# Designing a minibinder for a Gnk2-homologous domain

The surface we are looking at is a beta sheet with an exposed edge, flanked by a helix and several loops. It belongs to our target, a Gnk2-homologous domain of putative cysteine-rich receptor-like protein kinase 31 from Arabidopsis thaliana. A 64-residue minibinder pairs its first strand with that edge and lays side chains across the sheet's face.

Here is the target: LEPTHAVYNTMRFQGNLTAYTRTWDAFMNFMFTRVGQTRYLADISPRINQEPLSPDLIYALMQCIPGISSEDCETCLGKCVDDYQSCCNGFIGGVVNKPVCYFRWDGYKY

And here is the starting binder: DIEVYRILQILRDRETGTRYYFTDKGILAIDPDGTSKFEPLSPAELRRELERFRGNPDKFEIVQ

Every structure and binding effect here is computed, and none is measured. Each variant mutates the best design so far.

## The turn beside target Gln63

We begin with leucine in place of Asp33; relative to the starting design, predicted binding deteriorates sharply. Asp33 sits in a binder loop and makes a backbone hydrogen bond to target Gln63. With leucine, no reliable complex emerges. Leucine could offer the same backbone, so that contact doesn't explain the loss. We keep the starting design.

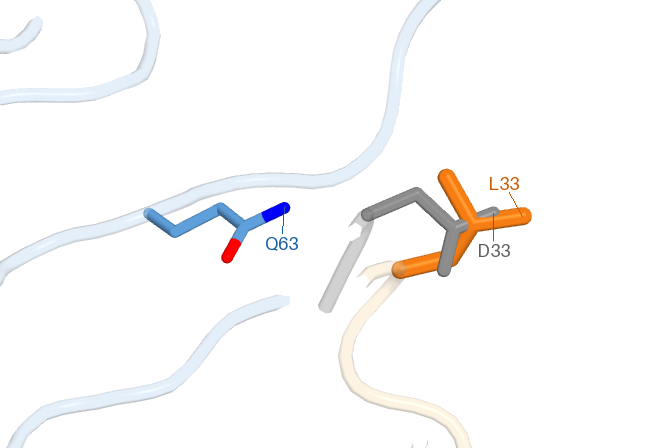
Leucine in place of binder Asp33 beside target Gln63, with the old side chain gray, the new one orange and the target blue. The close-ups each come from a single predicted structure, whose polar contacts are dashed; some don't hold up in repeat predictions, and the text doesn't count them.

## The paired strands and the sheet face

For binding to the target, glycine in place of Ile7 with asparagine in place of Phe38 is predicted to be highly detrimental. Ile7 rests against target Val7 and Tyr8, sharing a backbone hydrogen bond with the latter, while Phe38 covers target His5. The variant has no dependable placement. Removing two hydrophobic side chains plausibly costs packing, though we can't separate their effects.

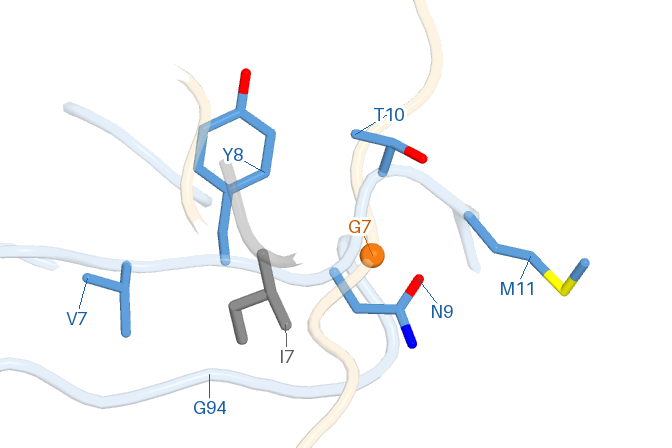
Glycine in place of binder Ile7, overlaid on the earlier pose, near target Val7 and Tyr8.

What serine in place of both Asp1 and Tyr5 does to predicted binding is strengthen it greatly. Binder position 1 trades a backbone hydrogen bond with target Thr4 for glancing contact with Pro3 and Thr4. Position 5 stops leaning on target His5 and Val7 but keeps its backbone bonds to Ala6 and Tyr8. Elsewhere, binder Asp33 and Thr35 reach target Pro66 and Ile65 respectively, and binder Val4 leaves target Cys87. Perhaps less bulk lets the binder settle differently, but either mutation could be responsible. We carry both forward.

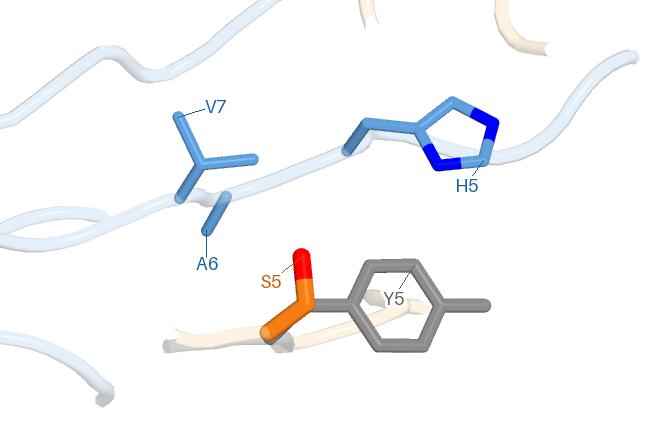
Serine in place of binder Tyr5, with target His5, Ala6 and Val7.

With methionine in place of Arg6 and alanine in place of Gly34, the binder shows a large loss in predicted affinity against our new best design so far. Arg6 lies along target Tyr8 and Thr10, and Gly34 just grazes target Gln63, Ile65 and Tyr102. The mutated complex is too uncertain to read; the lost charge or the added methyl group might matter.

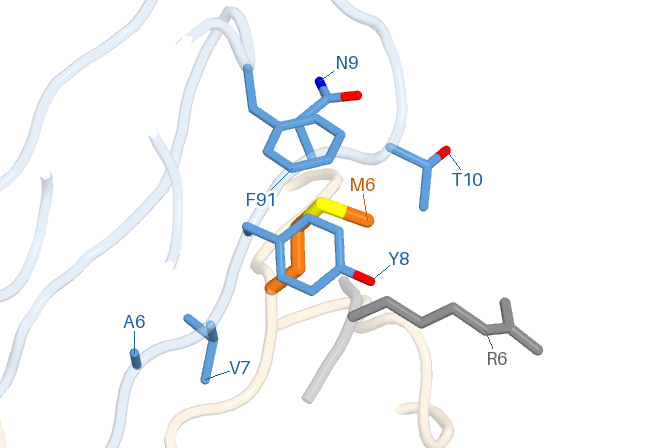
Methionine in place of binder Arg6, overlaid on the earlier pose, near target Tyr8 and Thr10.

Swapped in together, arginine in place of Tyr21 and leucine in place of Ile30 severely impair modelled binding. On the sheet face, Tyr21 covers target Val7 and Val95, and Ile30 meets target Tyr102. No convincing arrangement follows the mutations. A charge probably suits those valines poorly, although leucine's different branching may contribute.

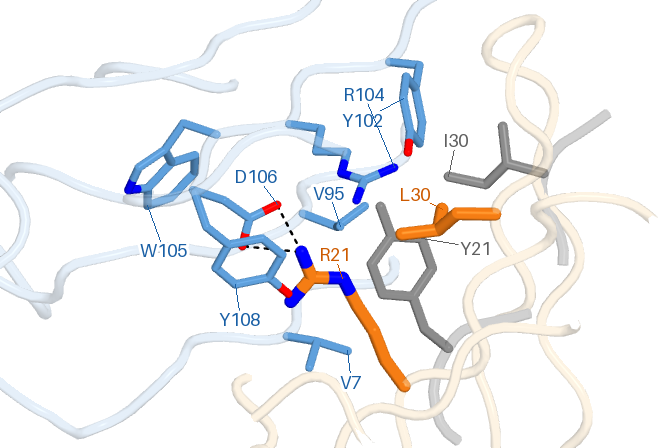
Arginine in place of binder Tyr21 and leucine in place of Ile30, near target Val7, Val95 and Tyr102.

## From the binder's helix to the sheet's margins

Now take glutamate in place of Arg47; relative to the best design so far, predicted binding is essentially unchanged. Neither side chain makes lasting contact with the target from this helix, which probably explains why reversing the charge matters so little. Arg47 stays.

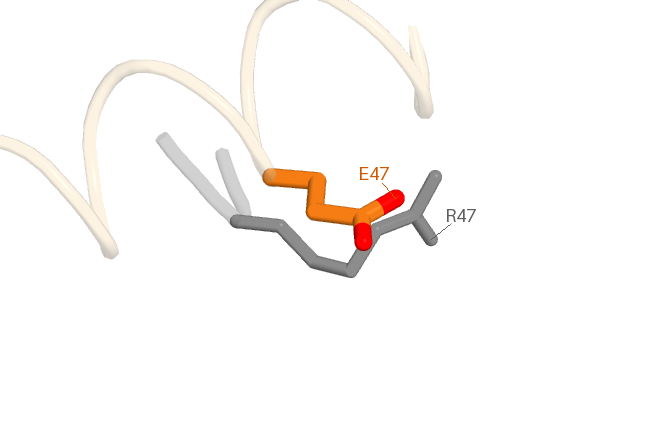
Glutamate in place of binder Arg47, with no target residue close enough to draw.

For computed binding, tyrosine in place of Glu3 with glycine in place of Asp33 is strongly detrimental. Glu3 touches target Pro3 and His5 and pairs its backbone with Thr4 and Ala6. Asp33 holds target Gln63 and Pro66. We get no trustworthy picture of the new contacts. A bulky ring on the strand or a looser turn could be the cause.

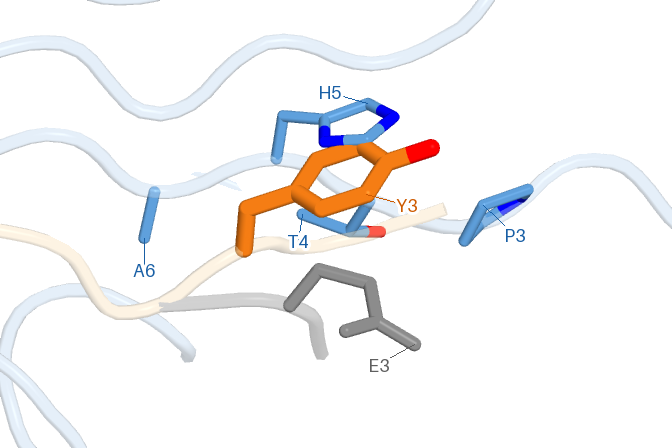
Tyrosine in place of binder Glu3, overlaid on the earlier pose, near target Pro3 and His5.

What leucine in place of Arg6 and methionine in place of Ile7 do to predicted binding is weaken it greatly. The original pair covers target Val7, Tyr8 and Thr10, whereas the variant finds no clear docking position. Both replacements are hydrophobic, which suggests that greasiness alone is not enough here.

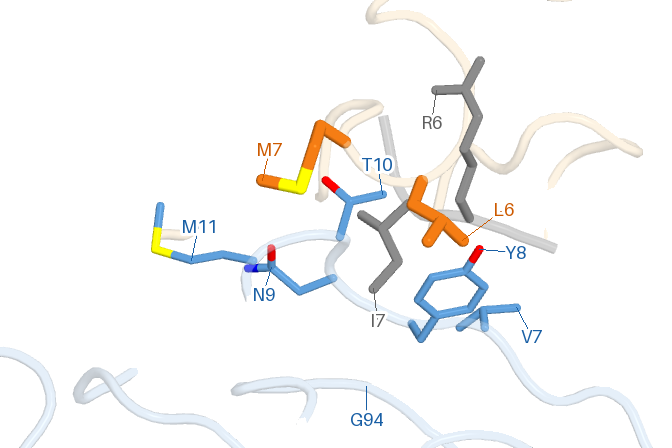
Leucine in place of binder Arg6 and methionine in place of Ile7, overlaid on the earlier pose, near target Val7, Tyr8 and Thr10.

With leucine in place of Asp33, now alongside the two serines, the binder shows a large loss in expected affinity. Aspartate has its backbone bond to target Gln63 and rests on Pro66; leucine leaves the placement unresolved. A proline should be an acceptable neighbour for leucine, so the contacts offer no explanation.

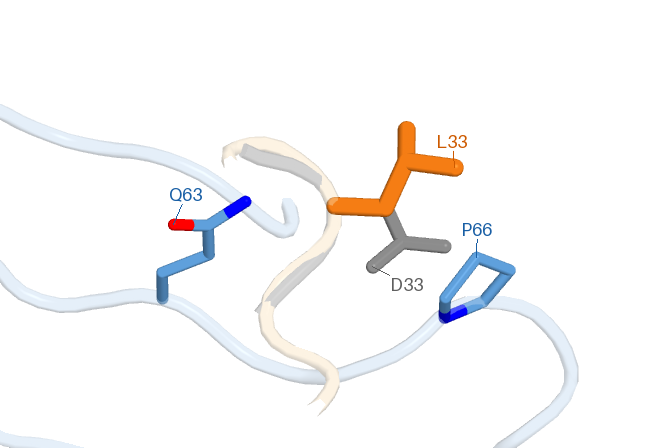
Leucine in place of binder Asp33, overlaid on the earlier pose, with target Gln63 and Pro66.

Swapped into the best design so far, arginine in place of Glu3 impairs predicted binding. The backbone bonds to target Thr4 and Ala6 survive, as does contact with His5, but contact with Pro3 goes. Since the strands still pair, the cost presumably lies in the side chain's charge or shape.

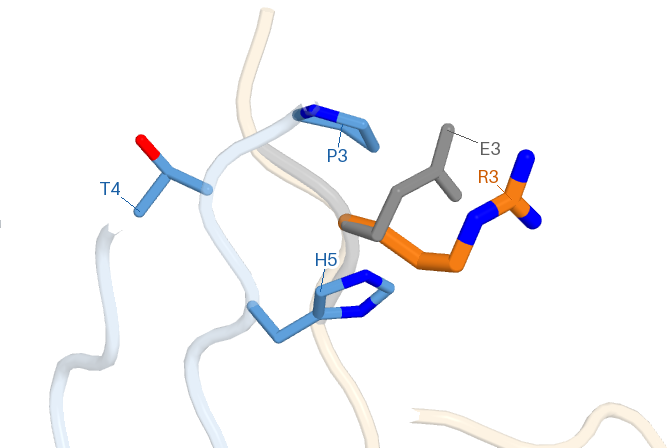
Arginine in place of binder Glu3, with target Pro3, Thr4 and His5.

## Where the target's edge meets its helix

Consider leucine in place of both Ile2 and Arg6; modelled binding deteriorates sharply. Ile2 lies between target Thr4 and Asp83, and Arg6 against target Tyr8 and Thr10. The leucines can't be placed with confidence. Every variant so far lacking Arg6 fares badly, but each carries a second mutation, so its importance remains an inference.

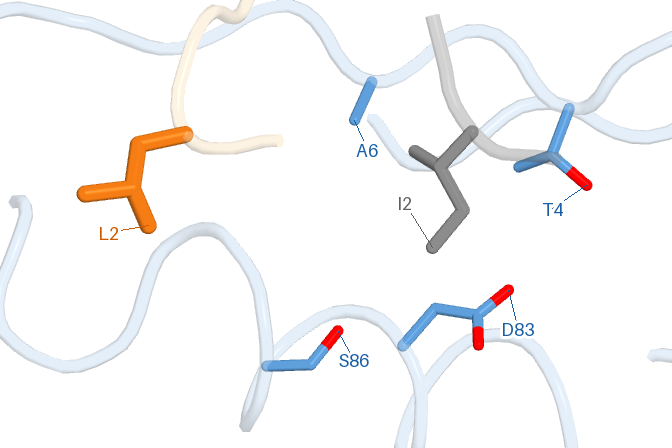
Leucine in place of binder Ile2, overlaid on the earlier pose, near target Thr4, Ala6 and Asp83.

For binding to the target, methionine in place of Ile2 is predicted to be beneficial. It keeps the contacts with target Thr4 and Asp83 and adds Ala6 and Cys87, while binder Val4 also regains target Cys87. The longer, flexible side chain seems to fill the space between strand and helix more fully. Met2 joins the best design so far.

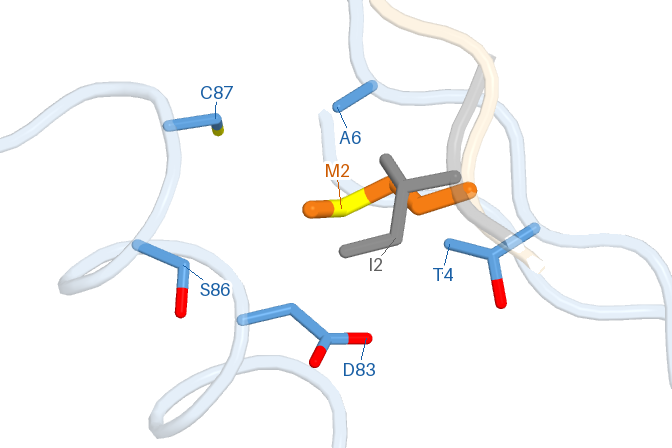
Methionine in place of binder Ile2, near target Thr4, Ala6, Asp83 and Cys87.

## The target's loops and the rim of the site

What alanine in place of Gly34 does to computed binding is weaken it greatly. Glycine only brushes target Gln63, Ile65 and Tyr102, while alanine presses against Gln63 and Ile65. Notice that more contact need not help: the methyl group may crowd this spot, or the backbone may need glycine's freedom.

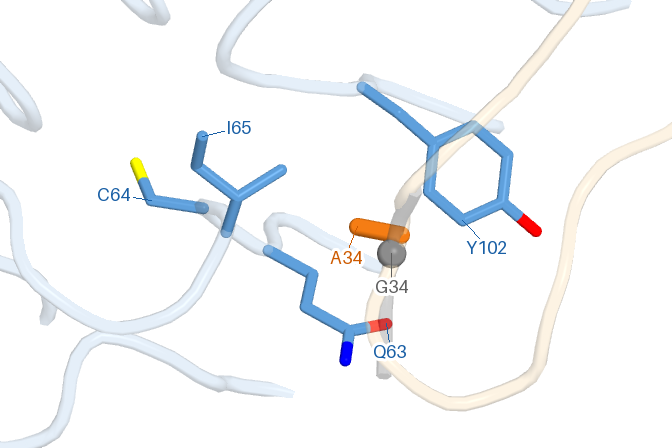
Alanine in place of binder Gly34, near target Gln63, Ile65 and Tyr102.

With tyrosine in place of Thr35, the binder shows roughly the same predicted affinity as the best design so far. Threonine touches target Ile65, and the ring extends that contact to Pro66 without evident benefit. We keep threonine.

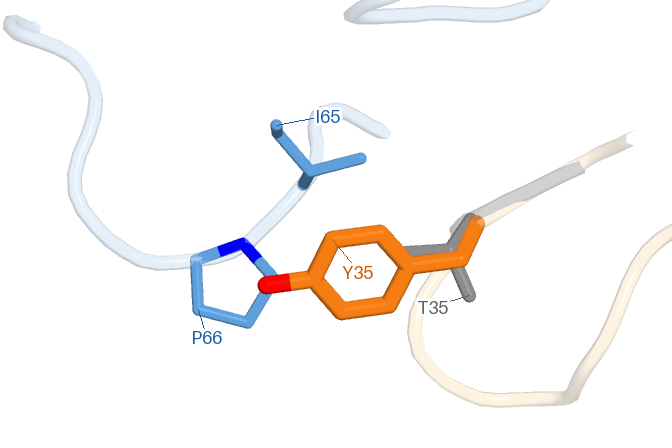
Tyrosine in place of binder Thr35, with target Ile65 and Pro66.

Swapped in together, threonine in place of Glu3 and isoleucine in place of Val63 do not appreciably alter modelled binding. Binder position 3 keeps its backbone bonds to target Thr4 and Ala6 but loses His5. Binder position 63 has no persistent contact either way, though its neighbour Gln64 gains packing and a hydrogen bond with target Tyr108. Gains and losses may cancel, and neither mutation is kept.

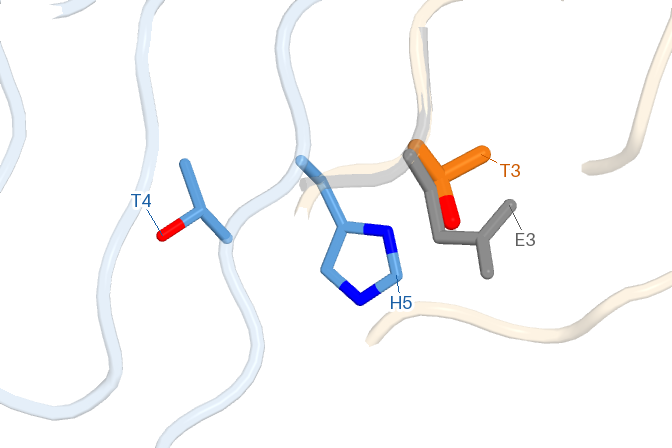
Threonine in place of binder Glu3, with target Thr4 and His5.

Now take isoleucine in place of Arg19 with leucine in place of Asp33; relative to the best design so far, predicted binding improves. Arg19 holds a positive charge near target Arg104, whereas isoleucine nestles against target Tyr110. That tyrosine also gains packing from binder Ile10 and hydrogen bonds from binder Tyr21 and Arg12, the latter to its backbone. Asp33 at this stage only touches target Pro66; leucine keeps that contact and restores the backbone bond to target Gln63. Binder Thr35 leaves target Ile65.

Trading repulsion for hydrophobic packing is an attractive explanation, but Ile19 is never tried alone. And remember that Leu33 by itself fares badly in both earlier backgrounds, so its effect may depend on context. We keep both mutations.

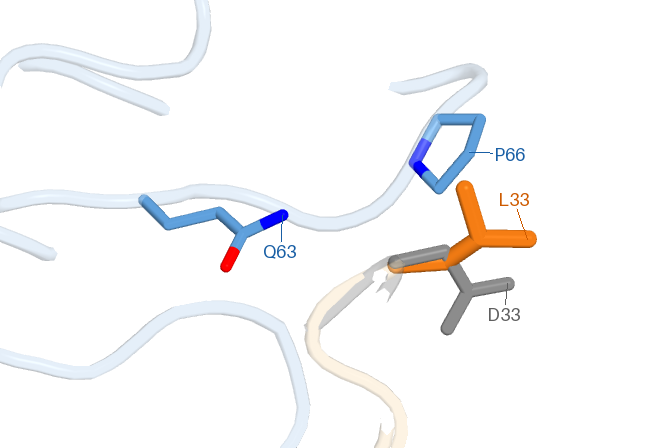
Leucine in place of binder Asp33, with target Gln63 and Pro66.

## The whole interface

The best design overall carries Ser1, Met2, Ser5, Ile19 and Leu33. It is predicted to bind far better than the start, with a confidently modelled interface.

Here is its sequence: SMEVSRILQILRDRETGTIYYFTDKGILAIDPLGTSKFEPLSPAELRRELERFRGNPDKFEIVQ

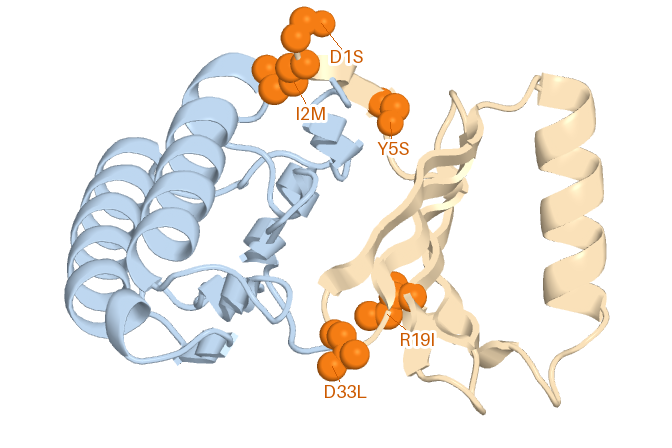
The final complex, with the target pale blue, the binder pale orange and side chains that differ from the start as orange spheres.

So what does this target want? The predictions favor a binder strand whose backbone pairs with target Thr4, Ala6 and Tyr8. Along it, they favor a long, flexible hydrophobic residue at position 2, small serines at 1 and 5 taken together, and glutamate over arginine at 3, with Arg6 and Ile7 retained.

Across the sheet face, they favor keeping the binder's aromatic and branched side chains, Tyr21, Ile30 and Phe38, although none is tested singly. At the rim, they favor hydrophobic Ile19 against target Tyr110 in combination with binder Leu33, and glycine at binder position 34.

What they suggest avoiding is a side chain at 34, leucine at 33 on its own, the loss of hydrophobic cover over target Val7 and, more tentatively, a positive charge beside target Arg104.